# Mutating a nanobody against a Chloroflexota DUF488 family protein

Target, a DUF488 family protein from Chloroflexota (possibly one domain of it): MPVRAKSIYEEATPDDGVRILTTNYWPRGVSKERAGTYIRALAPTRELLHAFKDGEIGWPEYEKRYLAEMEGDRQREEIARIAGLAQTETVTVMCMCKDERMCHRSLLRTLIEQEMERTA

Starting nanobody: QVQLQESGGGLEQPGGSLRLSCATSGVDLEILLMGWYRQAPGKQRELVATFFGGGATRYADFVEGRFTISRDNAKNTVYLQMNGLRPEDTAVYYCHANLFDSAGYTFGNYWGQGTQVTVSS

Co-folded model of the target and the binder:
Amino acid sequence: MPVRAKSIYEEATPDDGVRILTTNYWPRGVSKERAGTYIRALAPTRELLHAFKDGEIGWPEYEKRYLAEMEGDRQREEIARIAGLAQTETVTVMCMCKDERMCHRSLLRTLIEQEMERTA
Amino acid sequence: QVQLQESGGGLEQPGGSLRLSCATSGVDLEILLMGWYRQAPGKQRELVATFFGGGATRYADFVEGRFTISRDNAKNTVYLQMNGLRPEDTAVYYCHANLFDSAGYTFGNYWGQGTQVTVSS
């Protein structure tokens, strides 16, 4: 089944399937129904996110470091669980960023897709 | 319209080498990642290697350091250098790209037609 990536602020639709929020903190004004499942372990660390947002590092370094963070035991477990779910259901991973091109959700979507291929 | 063109497949002996190429035909697209998958007869397609838009790379465990993915940014082309080939590497190898279409503000996955790699037993 497809793995999708959206901002939590984009309109929720039934086509989203299982919704998974991956932010460091619960976004202000977001209901439990809208957020779905909350998995903080798949968010970038605060240090990494701030380094990128403050301009201390660019996207290539952020990409490299986020991918390295997702190799942790907790992160691998969560990615494997989500990949298993995605075999039979649509999954939508979410963050707060406006631009998917420069957001961890696009990287996370890819990691889940690749895990699905590995375990299929 | 996006098209992926693979080349470089062929017949090799065990321990031999091949270099696969995949070029994207140009429109105003942002490449988020490019990579290689393979499918052997009667098996599911499996990931081989990925080159992310920021330069990070990832490999499937079975690669065991034998393959190297690289990208020529000037040509929007990725390569898979395959060394130490084994009979179990025999498969059709498919190029894959995940692209952002700036005109439609949409992400798309694109696949090449595949190139056959055969390693004699």
């Amino acid at each position: 089944m497809p793995v999708r990536a959206k901002s939590i602020y984009e309109e929720a639709t039934p086509d989203d399937g299982v919704r998974i929020l991956t932010t460091n903190y619960w976004p202000r004004g977001v209901s439990k129904e809208r957020a779905g499942t909350y998995i903080r372990a798949l968010a970038p660390t605060r240090e990494l996110l701030h380094a990128f947002k403050d301009g201390e590092i660019g996207w290539p370094e952020y990409e490299k470091r986020y991918l390295a963070e997702m190799e942790g035991d907790r992160q691998r477990e969560e990615i494997a669980r989500i990949a298993g779910l995605a075999q039979t259901e649509t999954v939508t991973v979410m963050c707060m960023c406006k631009d998917e091109r420069m957001c961890h959700r696009s990287l996370l979507r890819t990691l889940i897709e690749q895990e699905m291929e590995r375990t299929a | 319209q996006v098209q992926l063109q693979e080349s470089g497949g062929g017949l090799e002996q065990p321990g031999g080498s091949l270099r696969l190429s995949c070029a994207t035909s140009g429109v105003d697209l942002e490449i988020l990642l490019m990579g290689w998958y393979r499918q052997a007869p009667g098996k599911q397609r499996e990931l081989v290697a990925t080159f992310f838009g920021g330069g990070a790379t990832r490999y499937a465990d079975f690669v065991e350091g034998r393959f190297t993915i690289s990208r020529d940014n000037a040509k929007n082309t990725v390569y898979l250098q395959m060394n130490g080939l084994r009979p179990e590497d025999t498969a059709v190898y498919y190029c894959h790209a995940n692209l952002f279409d700036s005109a439609g503000y949409t992400f798309g996955n694109y696949w090449g037609q595949g190139t056959q790699v055969t390693v004699s037993s």

The site was mostly helical, running across the target's Trp59 to Glu71 and Ser106 to Glu117, with a loop around Arg101 alongside. Hydrophobic Leu67, Leu107 and Leu111 shared it with many charged and polar side chains.

All structures and outcomes here were computed, and none was measured in a lab. Nanobody numbering is sequential, not Kabat or IMGT. Each mutant was compared with its parent, the best design up to that point.

## Mutant 1: G54V

G54V, in CDR2, sent computed binding sharply down. The binder's Gly54 had made a backbone hydrogen bond to the target's Glu63, as had its neighbors Gly55 and Ala56. With valine, no reliable pose was found. A branched side chain may have crowded the loop or strained a turn that suited glycine.

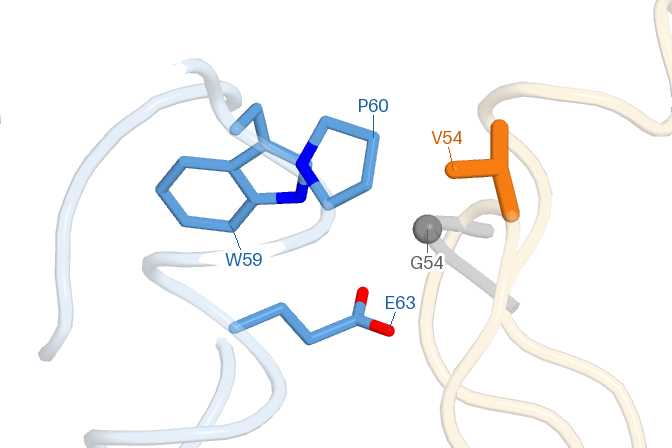
G54V overlaid on the parent's pose near the target's Trp59, Pro60 and Glu63, with the old side chain gray, the new one orange and target residues blue. Only one of the repeated predictions is pictured each time, with dashes for its possible hydrogen bonds; some don't hold up in repeat predictions, and the text doesn't count them.

## Mutant 2: L32R and F52V

L32R in CDR1 and F52V in CDR2 together gave a large predicted loss. The binder's Phe52 had lain against the target's Glu63, Leu67, Leu107 and Thr110, while Leu32 only grazed the target's Arg109. The mutant's placement was uncertain. Valine would cover less of that patch, and arginine would bring like charges together, but the two effects could not be separated.

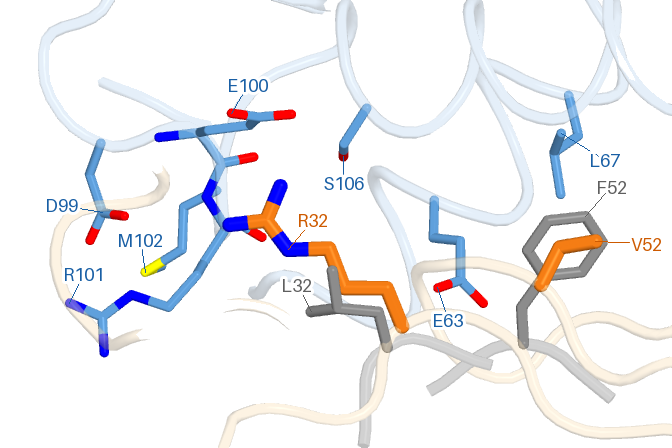
L32R and F52V overlaid on the parent's pose, with the target's Glu63, Leu67, Arg101 and Ser106.

## Mutant 3: G54K

G54K was predicted to weaken binding greatly. Lysine might seem a natural partner for the target's Glu63, but the parent's hydrogen bond came from the CDR2 backbone, and the mutant had no dependable pose. As with valine, the likely difficulty was replacing glycine at all.

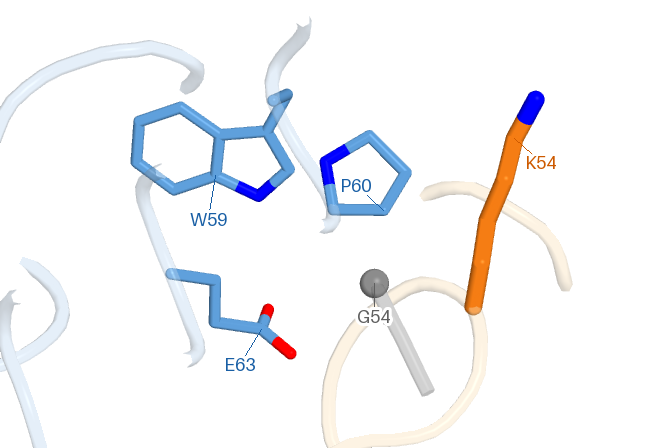
G54K overlaid on the parent's pose, beside the target's Trp59, Pro60 and Glu63.

## Mutant 4: D28T

With D28T in CDR1, computed binding went up by a large margin. Neither aspartate nor threonine held a steady contact with the target. The gains appeared elsewhere: the binder's framework Tyr37 hydrogen-bonded to the target's Glu117, and in CDR3, Phe100 settled against the target's Ser106 and Tyr105 against its Glu10. Removing a negative charge near a site rich in glutamates may have helped, though the contacts did not establish a cause. This mutant became the parent.

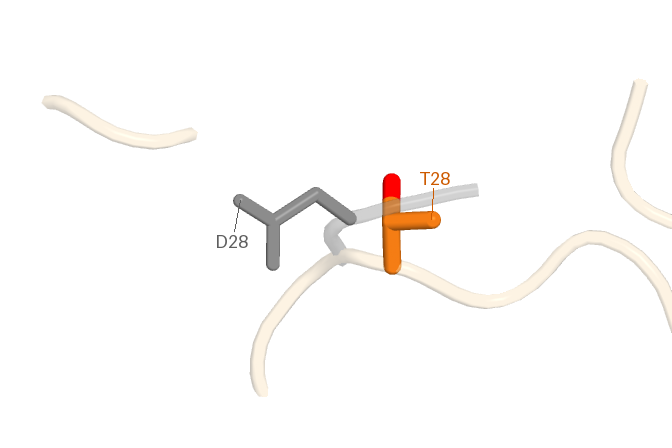
D28T, with no target residue close enough to be drawn.

## Mutant 5: E30S

E30S, also in CDR1, produced a steep predicted loss. The binder's Glu30 had formed a salt bridge with the target's Arg101. Short, neutral serine could not supply that pairing, which probably explains why the mutant could not be placed with confidence. Unlike Asp28, this acid had a partner.

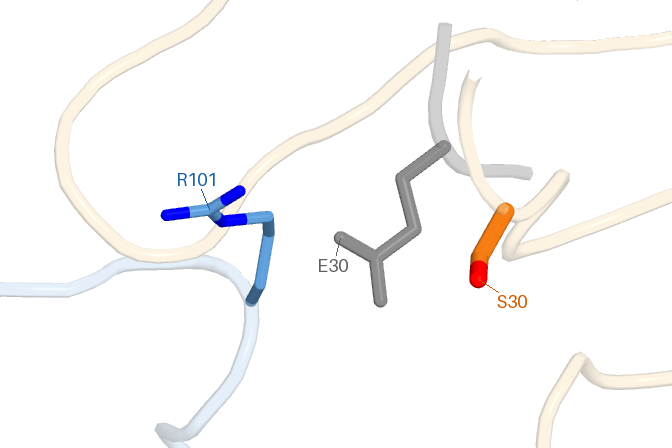
E30S overlaid on the parent's pose, next to the target's Arg101.

## Mutant 6: N109H

N109H, in CDR3, was predicted to strengthen binding. The binder's Asn109 had no consistent target contact, whereas histidine just brushed the target's Glu113. An imidazole can interact favorably with a carboxylate, but so light a touch was only a partial explanation. N109H was carried forward with D28T.

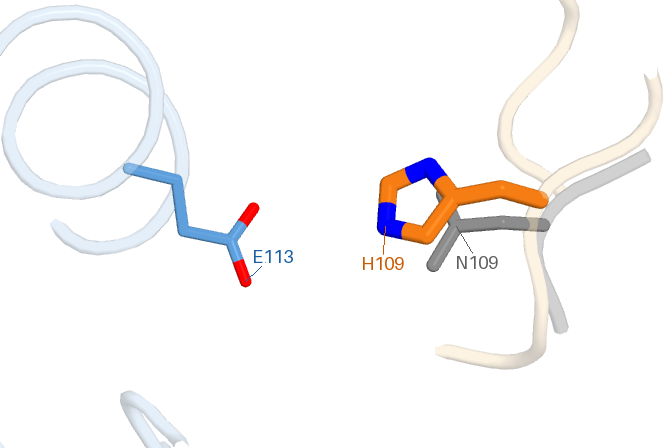
N109H and the target's Glu113.

## Mutant 7: L32H and G54P

Combining L32H in CDR1 with G54P in CDR2 drove computed binding far down. In this parent, the binder's Leu32 rested on the target's Ser106, and Gly54 still bonded to the target's Glu63. No convincing pose emerged for the mutant. Proline lacks the backbone NH needed for that bond, and histidine is more polar than leucine, so either could have contributed.

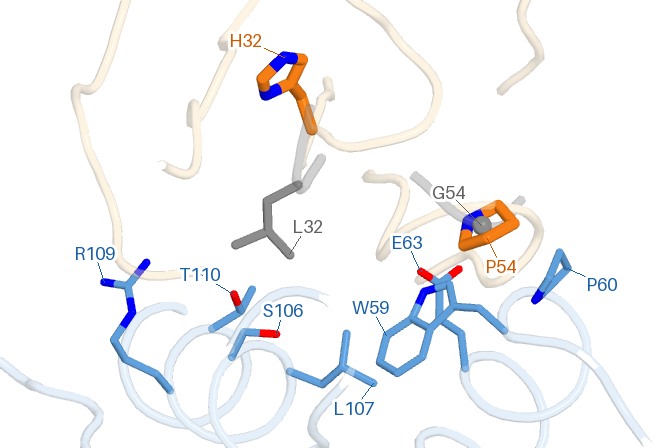
L32H and G54P overlaid on the parent's pose, with the target's Glu63, Ser106 and Arg109.

## Mutant 8: R58G

R58G, in CDR2, brought a large predicted loss. The binder's Arg58 had been doing double duty, forming a salt bridge with the target's Glu71 while lying against its Leu111. Glycine offered neither the charge nor the long aliphatic stem, a plausible reason why the pose became unreliable.

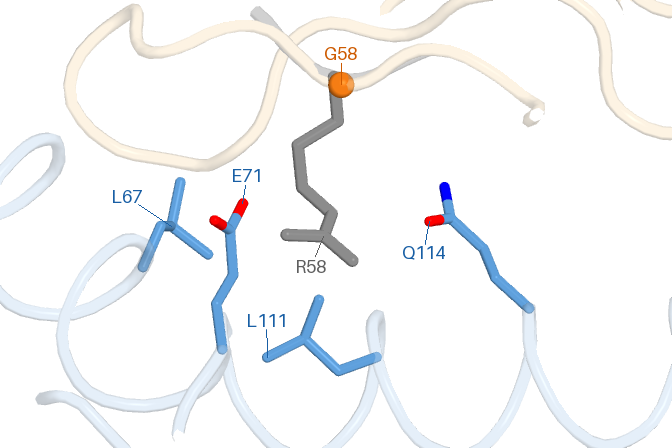
R58G overlaid on the parent's pose, near the target's Glu71, Leu111 and Gln114.

## Mutant 9: T50W

Computed binding fell heavily with T50W in CDR2. The binder's Thr50 had hydrogen-bonded to the target's Gln114, and the tryptophan mutant found no settled position. The indole was probably too bulky for a spot that suited a small hydroxyl-bearing residue.

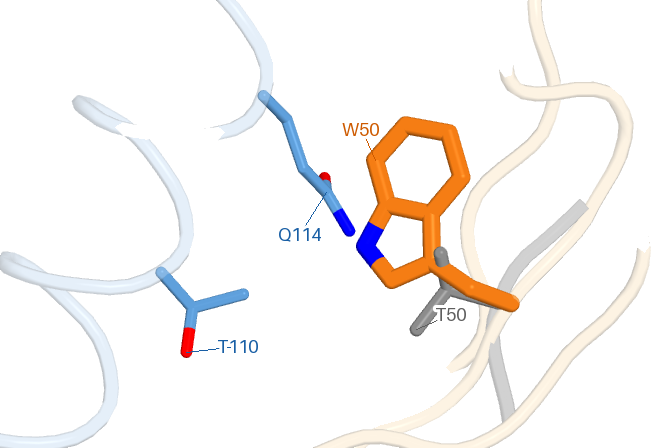
T50W overlaid on the parent's pose, beside the target's Thr110 and Gln114.

## Mutant 10: T50K and R58Y

The CDR2 pair T50K and R58Y was predicted to weaken binding severely. It replaced both the threonine bonded to the target's Gln114 and the arginine paired with its Glu71, leaving no trustworthy pose. Lysine preserved the loop's net charge, but apparently a positive charge at another position was not enough. This mutant alone could not apportion the loss.

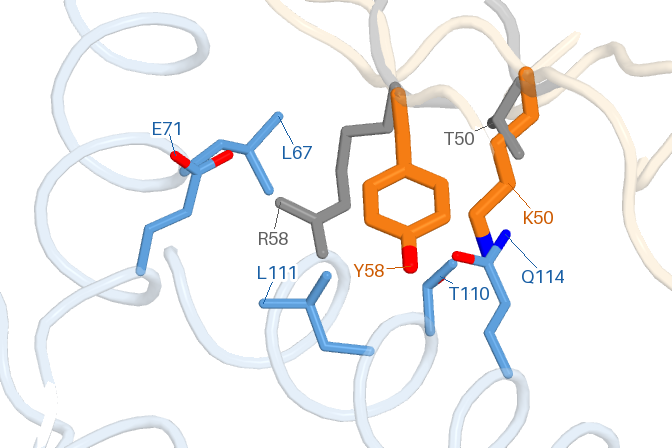
T50K and R58Y overlaid on the parent's pose, with the target's Glu71, Leu111 and Gln114.

## Mutant 11: G53F

For G53F in CDR2, the predicted loss was large. The binder's Gly53 had only skimmed the target's Glu63, yet phenylalanine left the complex without a clear pose. The ring may have collided with the target or distorted the neighboring backbone. A light contact did not necessarily mean spare room.

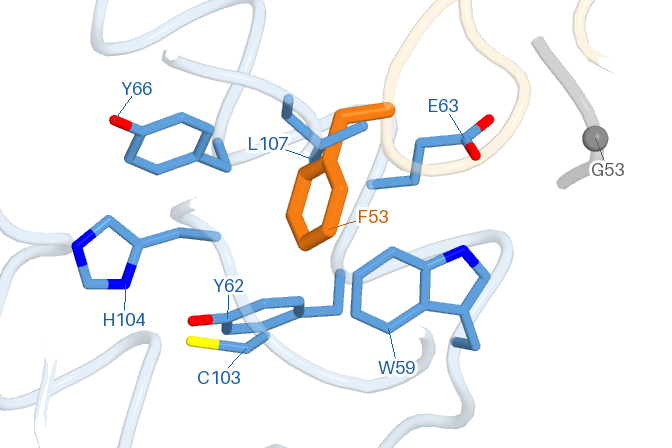
G53F overlaid on the parent's pose, among the target's Trp59, Tyr62, Glu63 and Leu107.

## Mutant 12: R58Y

R58Y on its own lowered computed binding sharply, again without a reliable pose. Tyrosine could in principle cover the target's Leu111, but could not form arginine's salt bridge with the target's Glu71. Together with R58G, this suggested that the CDR2 position needed positive charge as well as bulk.

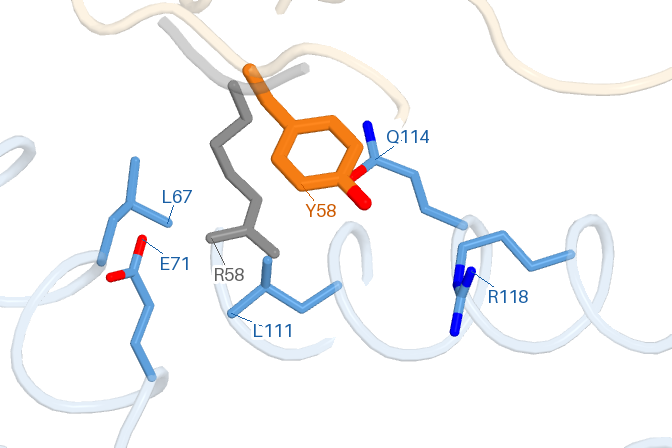
R58Y with the target's Leu67, Glu71, Leu111 and Gln114.

## Mutant 13: L32D

L32D, in CDR1, was predicted to weaken binding substantially. Leucine had sat against the target's Ser106, and with aspartate the placement became doubtful, despite the target's Arg109 nearby. Arginine, histidine and aspartate are all more polar than leucine, so a need for nonpolar packing would fit every result here, although only aspartate was tested alone.

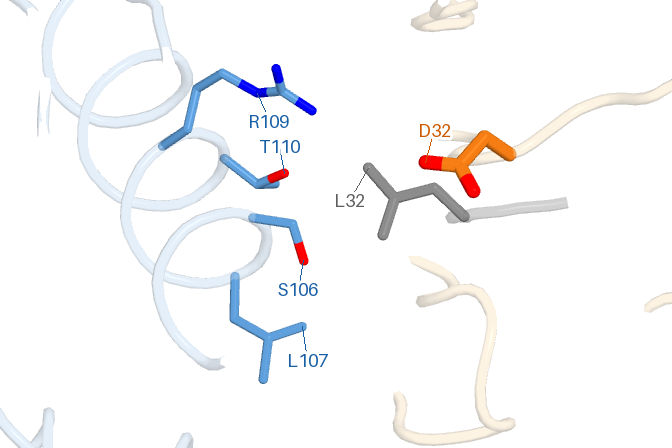
L32D near the target's Ser106, Leu107, Arg109 and Thr110.

## Mutant 14: F100Q and T106Y

F100Q and T106Y, both in CDR3, made computed binding drop a long way. The binder's Phe100 had packed against the target's Glu100, Arg101 and Ser106, but glutamine only grazed the first two. The binder's Thr106 had hydrogen-bonded to the target's Glu100, including through the backbone, and leaned on its Arg109; tyrosine kept no steady contact. A salt bridge gained between the binder's framework Arg45 and the target's Glu117 did not compensate. Both mutations shed contacts, so neither could take sole blame.

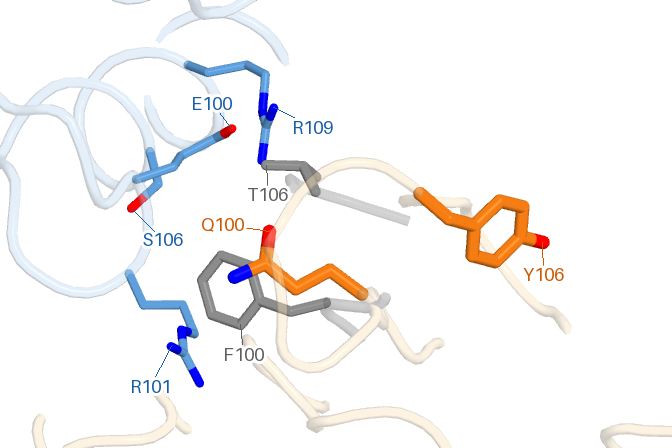
F100Q and T106Y with the target's Glu100, Arg101, Ser106 and Arg109.

## Mutant 15: F100Y and F107T

F100Y with F107T, again in CDR3, gave a predicted gain. The binder's Tyr100 kept the ring's packing on the target's Glu100, Arg101 and Ser106, and added a hydrogen bond to that serine. Binder position 107 had no steady contact before or after, and the binder's Thr106 lost its backbone bond to the target's Glu100. The new hydroxyl was an appealing explanation, but F100Y was never tested alone. Both mutations were kept.

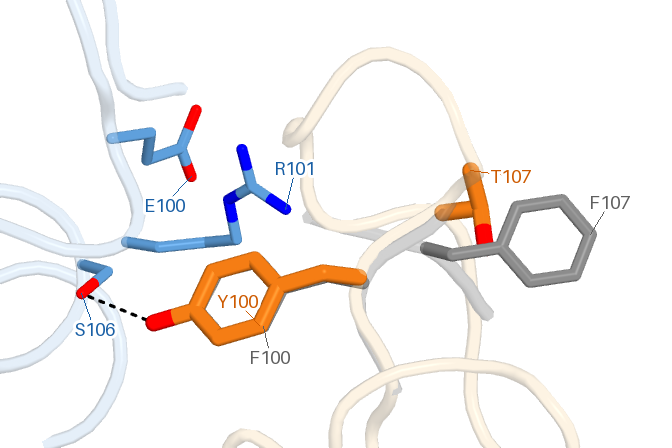
F100Y and F107T with the target's Glu100, Arg101 and Ser106.

## What the predictions favor

The best design carried D28T, N109H, F100Y and F107T. Its predicted binding was far stronger than the starting nanobody's, and its interface was modelled with confidence.

Final nanobody: QVQLQESGGGLEQPGGSLRLSCATSGVTLEILLMGWYRQAPGKQRELVATFFGGGATRYADFVEGRFTISRDNAKNTVYLQMNGLRPEDTAVYYCHANLYDSAGYTTGHYWGQGTQVTVSS

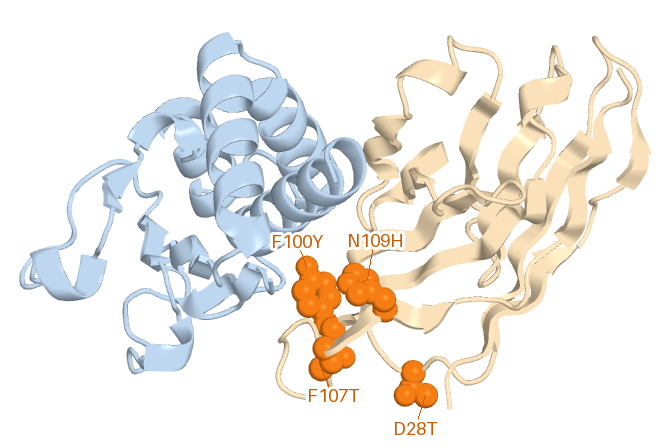
The whole final complex, with the target pale blue, the binder pale orange and side chains that differ from the start as orange spheres.

The predictions favor keeping CDR2 intact: glycines at 53 and 54, the backbone of 54 to 56 facing the target's Glu63, and probably an aromatic at 52 over the target's Leu67 and Leu107. They also favor the binder's small, polar Thr50 for the target's Gln114, and its positive Arg58 for Glu71 and Leu111.

In CDR1, they favor an acid at 30 for the target's Arg101, nonpolar leucine at 32, and threonine over aspartate at 28. In CDR3, the preferred combination had an aromatic at 100 against the target's Arg101 and Ser106, threonine at 106 bonded to the target's Glu100 and Arg109, and histidine at 109. The binder's Leu33, Tyr37 and Leu47 met the target's Thr110, Glu117 and Gln114, respectively, but were never varied.

The changes to avoid, by these predictions, are replacing those CDR2 glycines, adding bulk at binder position 50, putting an acid at 32, and removing the charge at 30 or 58.